# A minibinder against an Actinomycetota glutathione S-transferase domain protein

The surface covered by this 68-residue minibinder was a patchwork of helix and loop on a glutathione S-transferase domain protein from Actinomycetota. It offered aromatic side chains, exposed backbone and scattered charges.

Target sequence: MTIYHIASRTDWTDALTTGAYHVSTRGRTVEQEGFIHASTAPQVAGVANAYYADAEDLVLLVIDPERLTAPLRYDAVPGADEPFPHIYGPLNADAVTGTAELRRDADGRYVFEG

Starting binder: MVDYEKLTEREILALARKYGASPSLVYAVKRYRKQGKPAEEAERRLREYAERYGPEGRRFVEALFRRR

Modelled complex:
Amino acid sequence: MTIYHIASRTDWTDALTTGAYHVSTRGRTVEQEGFIHASTAPQVAGVANAYYADAEDLVLLVIDPERLTAPLRYDAVPGADEPFPHIYGPLNADAVTGTAELRRDADGRYVFEG
Amino acid sequence: MVDYEKLTEREILALARKYGASPSLVYAVKRYRKQGKPAEEAERRLREYAERYGPEGRRFVEALFRRR
């Protein structure tokens, strides 16, 4: 049910002023990518370590899919055990029910326990 | 030997960012390597997947599997 999006804190802060979040990933908009990448709880750490290992100042957006105004689909990704949630349009800010911290362990790898 | 086989995870990420490749492609590469998928099979599957995401993904996959 709950899905998550890894965001820069700056991009999230900007979305709070406009009411809508348009970033799909680092440097790509939803318009460029076609959807916003999201994750289920078990998928968060894998994405963080694969794509965001060199990033700073991230925040994990906690999303209630029942509040989304854009369509939600679960799409297959090669090599993945389970499909990934993709939001096909801008993320309305009021679908975000909270934020969480992405922490690094002693080896510098991101961890998340949901 | 191709970069898929020899690059570190950080080097693969840097290559993906150079080309603007989707995080789904980076994740897929990481998963295939962890699973031990042979480079030839990985290339075929990743090329097919990358066609959905335009030239950035295609160029990333081409770079990752370029022979030396």

Binder helix 1 lay against target Y51 and R26. Helix 2 ran from Y51 to the target loop spanning V77 to D81, and helix 3 touched target F35 and P78. All structures and outcomes here were computed rather than measured, and may be mistaken.

A script chose the binder substitutions, and each candidate was compared with the working design, the best found up to that point.

## R17E+P23I

Binder R17 lay against the like-charged target R26, and P23 against target T25, H37 and Y51. This candidate was predicted to bind worse. E17 found no steady partner, I23 kept the proline's contacts, and binder S24 left target V77. Lost packing may have outweighed any relief of repulsion.

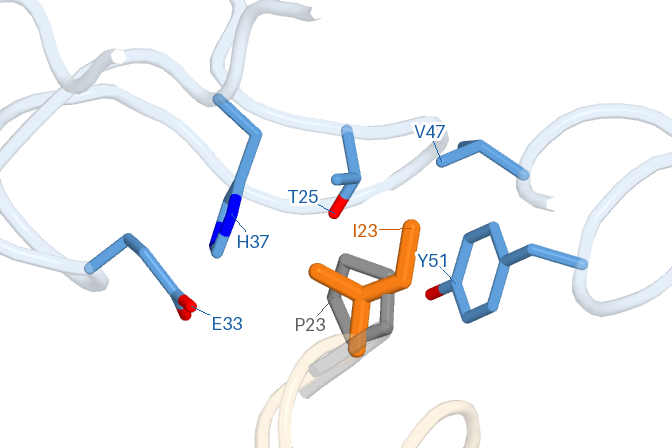
P23I near target T25, H37 and Y51, with the old side chain gray, the new one orange and target residues blue. Dashes in these pictures mark polar contacts in a single prediction; the description keeps to bonds found in a majority of the models.

## V26L

Binder V26 rested on target Y51. In sum, the prediction was a large setback. No reliable placement emerged, perhaps because the longer leucine did not fit against the ring.

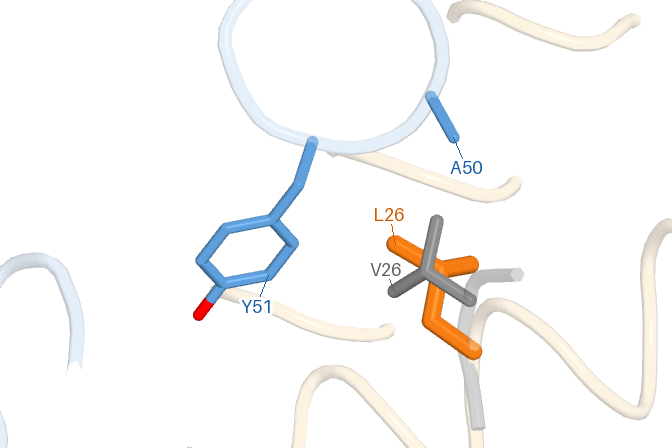
V26L beside target A50 and Y51.

## Y27K+Y32R

Binder Y27 covered target G46, V47, A80 and F84, while Y32 met target P78 and G79. Modeling suggested much looser binding. The pose became uncertain, plausibly because flexible cations replaced rings on largely nonpolar surface.

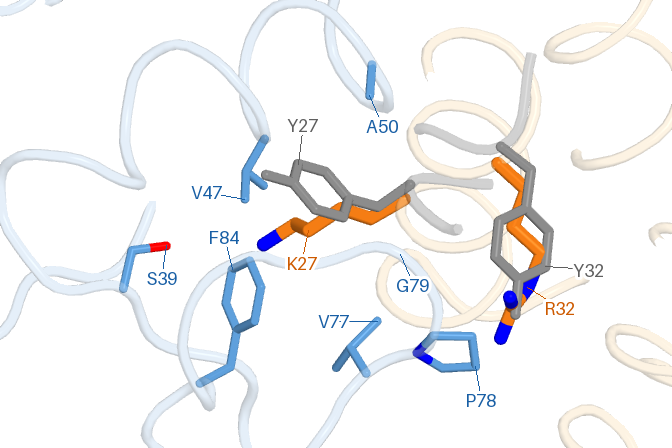
Y27K+Y32R laid onto the earlier pose, near target V47, P78, G79 and F84.

## R17H

Binder R17 held its positive charge close to target R26. Against the working design, the histidine candidate ranked higher for predicted binding. H17 hydrogen-bonded to target R26 and D54 and leaned on Y51, while binder L13 gained contact with D54. A compact, mostly neutral ring that can donate and accept hydrogen bonds probably suited these oppositely charged neighbors. R17H was carried forward.

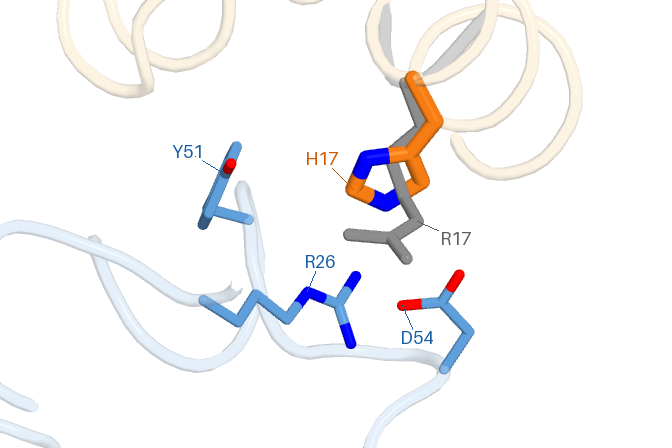
R17H among target R26, Y51 and D54.

## V26I

Isoleucine added a carbon to binder V26, which touched target Y51. The candidate was expected to bind far worse. I26 still met Y51, so the contacts did not explain the loss, though both larger residues tried here pointed to limited room.

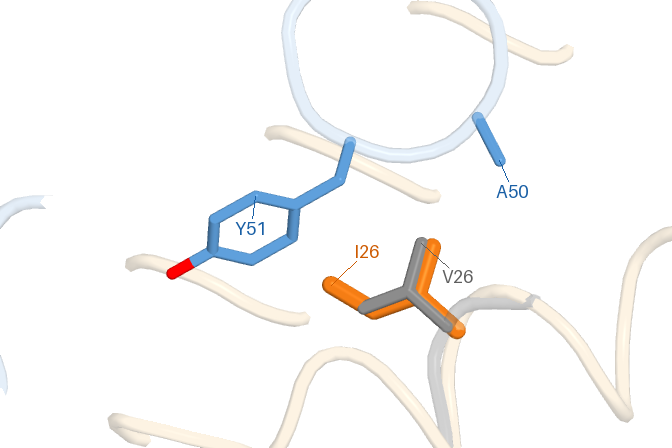
V26I beside target A50 and Y51.

## R10I+A21K

Binder R10 lay against target D54, and A21 grazed target Y51. The computed result was a severe setback. No dependable pose remained. Lysine may have crowded the binder's loop, but its effect could not be separated from that of R10I.

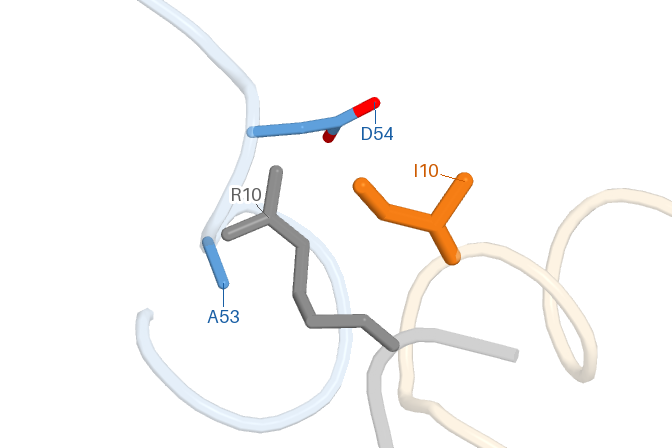
R10I near target A53 and D54.

## P23I

Binder P23, in contact with target T25, H37 and Y51, was now replaced alone. The modeled complex suggested little change in binding, and proline stayed. I23 kept the same partners, although binder S24 lost target V77 and binder Y27 lost target G46. This tolerance made R17E the likelier cause of the first candidate's decline.

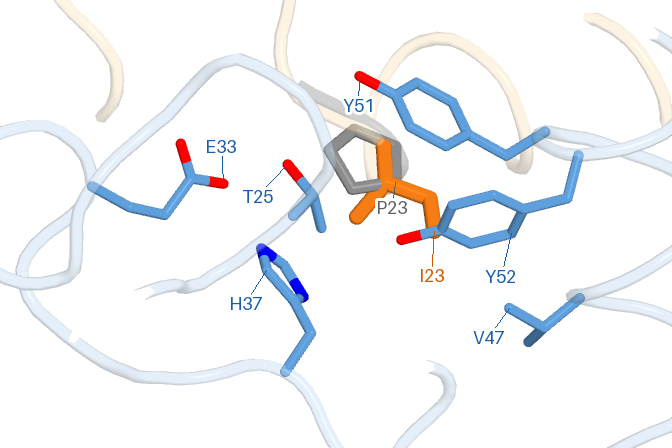
P23I among target T25, H37, Y51 and Y52.

## S22K+S24V

Binder S22 hydrogen-bonded to target E33, and S24 touched target V77. The pair ranked far below the working design in predicted binding. The binder could not be placed with confidence. Although lysine complements glutamate in charge, one or both sites may have needed a small polar group.

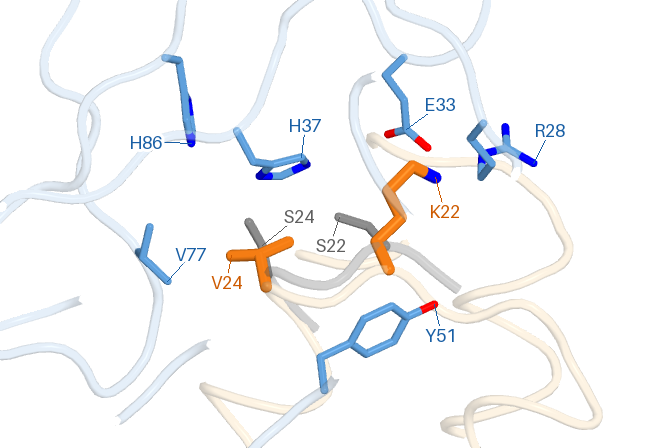
S22K+S24V near target E33, H37 and V77.

## L13V+S24N

Binder L13 spanned target Y51 and D54, while S24 adjoined target V77. This candidate was predicted to bind much more weakly. Its pose was unresolved; valine may have fallen short of its partners, or asparagine may have been too bulky.

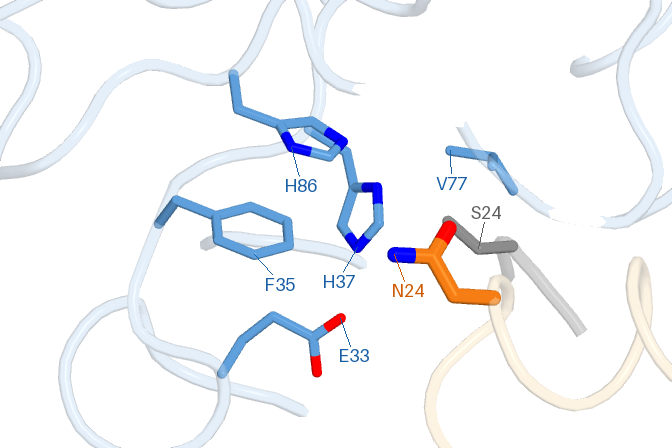
S24N near target F35, H37 and V77.

## V26A+A28V

Binder V26 met target Y51, and A28 met target P78. Together the substitutions amounted to a large predicted setback. No convincing complex emerged. A gap at Y51, crowding at P78, or both could have been responsible.

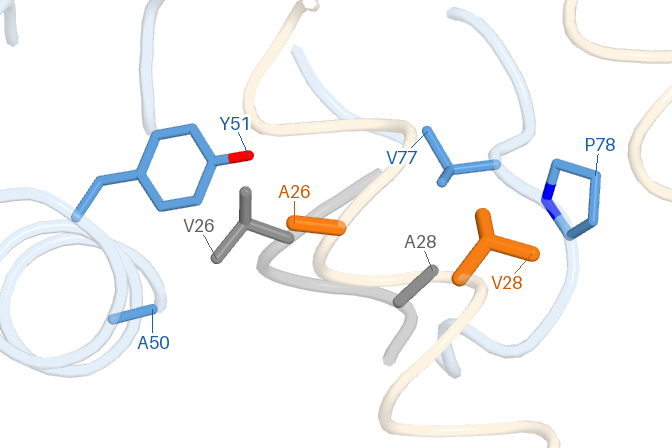
V26A+A28V with target A50, Y51, V77 and P78.

## A28W

The methyl group of binder A28 sat against target P78. Modeling indicated that tryptophan greatly loosened binding. The pose was unreliable, probably because the indole left too little room for the target loop to approach helix 2.

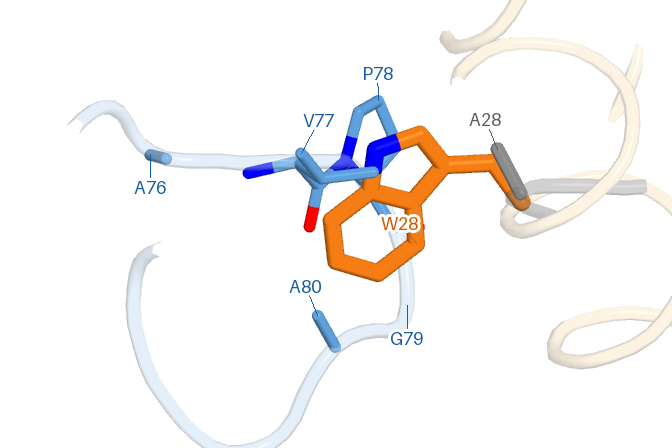
A28W laid onto the earlier pose, beside target A76 through A80.

## Q35R

Binder Q35 hydrogen-bonded to the backbone of target G79. Set against the working design, the candidate ranked far lower for computed binding. R35 kept that bond and added a salt bridge to target D81, while binder S24 lost target V77. These contacts did not account for so large a drop.

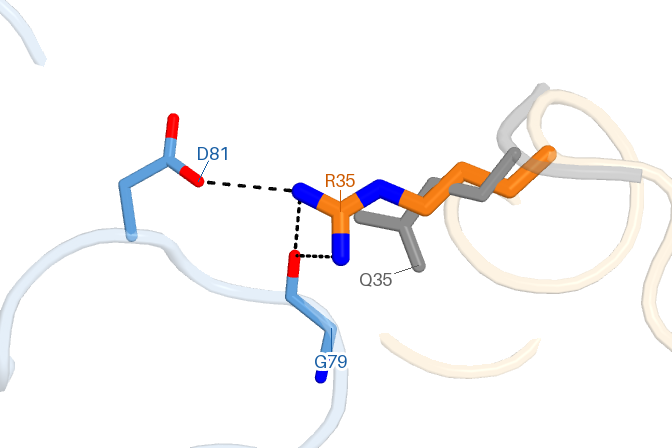
Q35R beside target G79 and D81.

## L13E

Binder L13 lay across target Y51 and D54. With glutamate there, the design was expected to bind far worse. No trustworthy pose was found. The carboxylate probably sacrificed nonpolar packing while bringing a like charge toward D54.

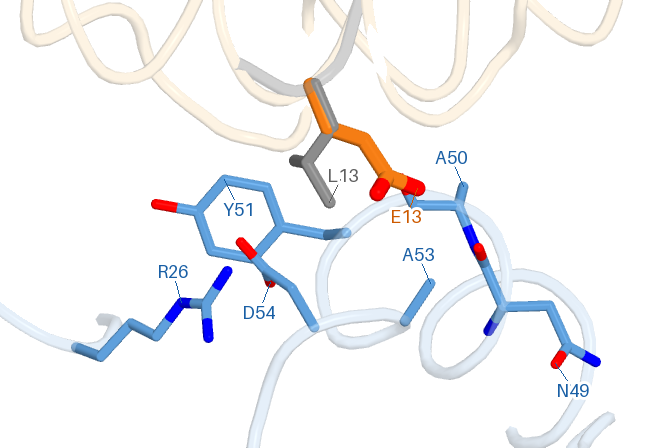
L13E laid onto the earlier pose, near target R26, Y51 and D54.

## H17Y

Binder H17 bridged target R26 and D54 with hydrogen bonds and touched Y51. The predicted verdict was a major setback. Y17 retained these contacts, added packing against R26 and bonded to the Y51 backbone. Binder S22 gained a hydrogen bond to target H37, while binder L13 lost target D54. The larger ring may have shifted helix 1, but the contacts left the decline unexplained.

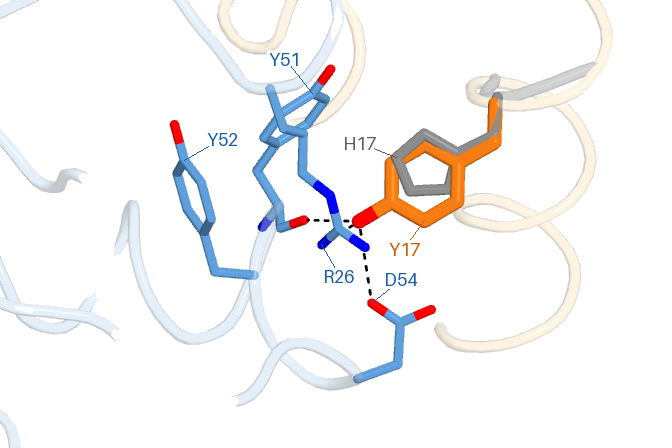
H17Y among target R26, Y51, Y52 and D54.

## R10E+P23A

Binder R10 touched target D54, and P23 met target T25, H37 and Y51. The modeled complex suggested tighter binding. E10 had no steady target contact, and A23 kept T25 and Y51. Binder K30 gained a hydrogen bond to the backbone of target A50 and no longer lay near the like-charged target R109. That rearrangement may have helped, though neither substitution could be credited alone. Both joined R17H in the working design.

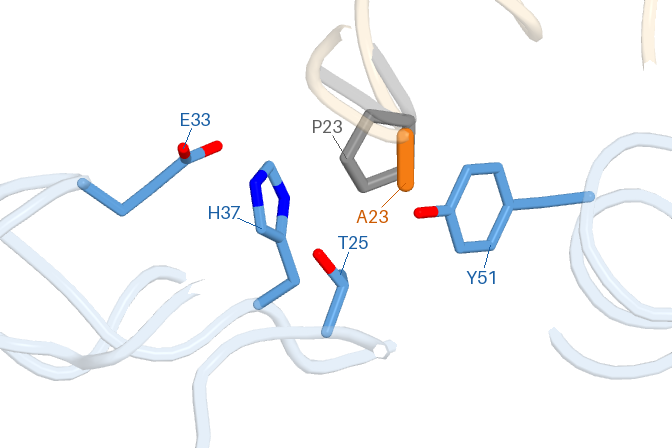
P23A near target T25, E33, H37 and Y51.

## R31Y

Binder R31 lay on target G79, bonded to its backbone and formed a salt bridge with target D81. The candidate ranked far beneath the working design for predicted binding. Y31 rested on target P78 and G79 without either polar link. Among other shifts, binder H17 lost its bond to target D54. The ring apparently could not replace arginine's charge and hydrogen bonding.

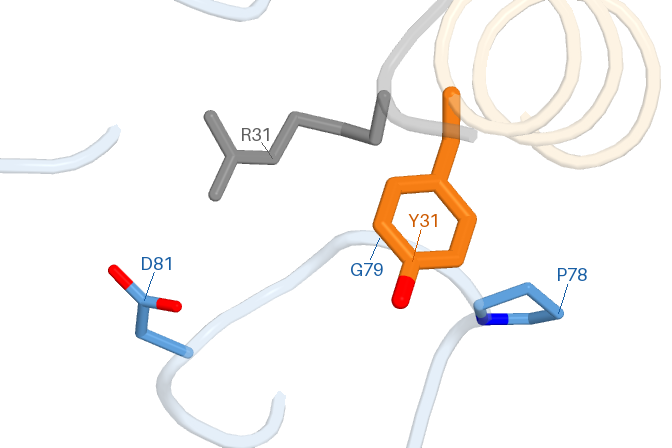
R31Y beside target P78, G79 and D81.

## L13K+S24K

Binder L13 contacted target Y51 and D54, while S24 now only brushed target H37 and V77. The candidate was predicted to bind far worse. Its placement was uncertain, possibly reflecting lost leucine packing or too little space for lysine at position 24.

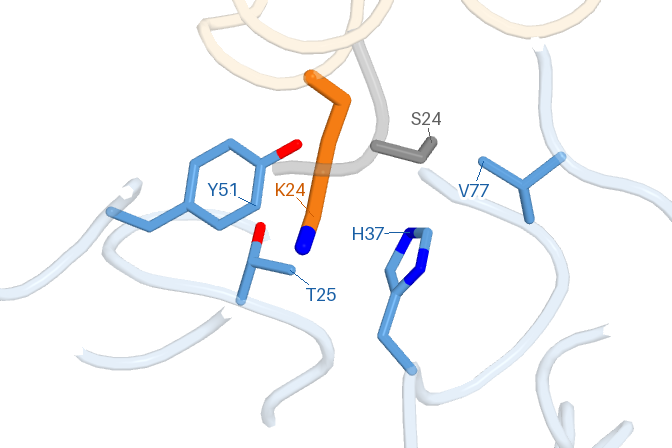
S24K near target T25, H37, Y51 and V77.

## Y32F+Y49L

Binder Y32 and Y49 both touched target P78, with Y32 also reaching G79. The computed outcome was a large setback. No credible pose emerged. Proline packs well against aromatic rings, so losing the Y49 ring may have mattered, as may losing the Y32 hydroxyl.

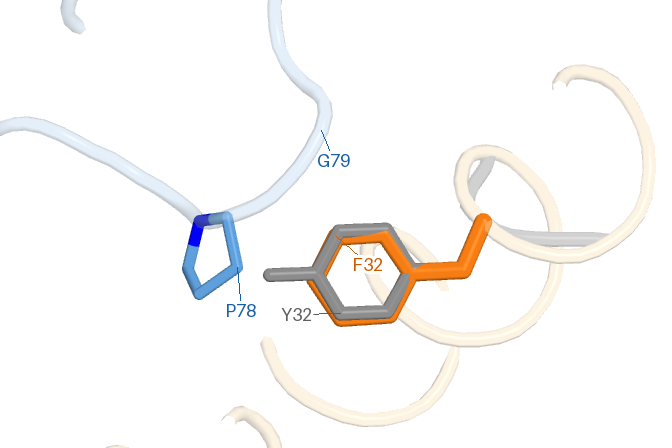
Y32F laid onto the earlier pose, beside target P78 and G79.

## The resulting design

The best design overall carried R10E+R17H+P23A. It ranked far above the start in predicted binding, with moderate confidence in its modeled interface.

Final binder: MVDYEKLTEEEILALAHKYGASASLVYAVKRYRKQGKPAEEAERRLREYAERYGPEGRRFVEALFRRR

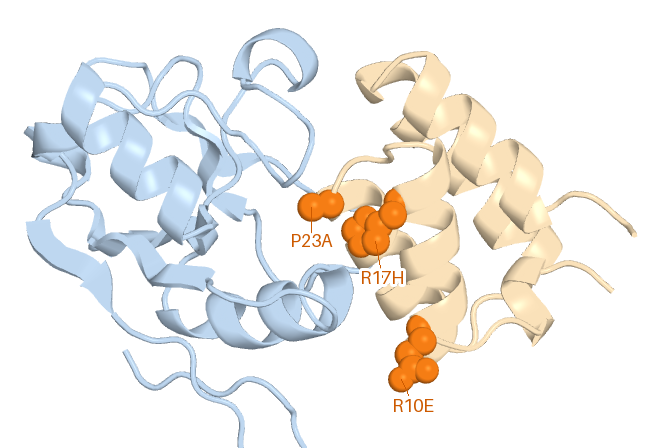
The final complex, with the target pale blue, the binder pale orange and the side chains of R10E, R17H and P23A as orange spheres.

## What this target wants from a binder

Around target Y51, the predictions favored a close fit from binder leucine at 13, valine at 26 and histidine at 17, the last also bridging target R26 and D54. Binder position 23 accepted several nonpolar residues, with alanine favored in combination with glutamate at 10.

Along the target loop from V77 to D81, they favored a small binder residue at 28, arginine at 31 for target G79 and D81, and glutamine at 35 for the G79 backbone. Binder tyrosines at 27, 32 and 49 and serines at 22 and 24 appeared worth keeping, although they were changed only in pairs. Binder G20, K30 and Y53 also made contacts but were never varied.

The predictions disfavored extra bulk at binder positions 26 and 28, tyrosine at 17 or 31, and charges in place of side chains that covered nonpolar surface. Added contacts were no guarantee, since both Q35R and H17Y made new ones and still fell far in predicted binding.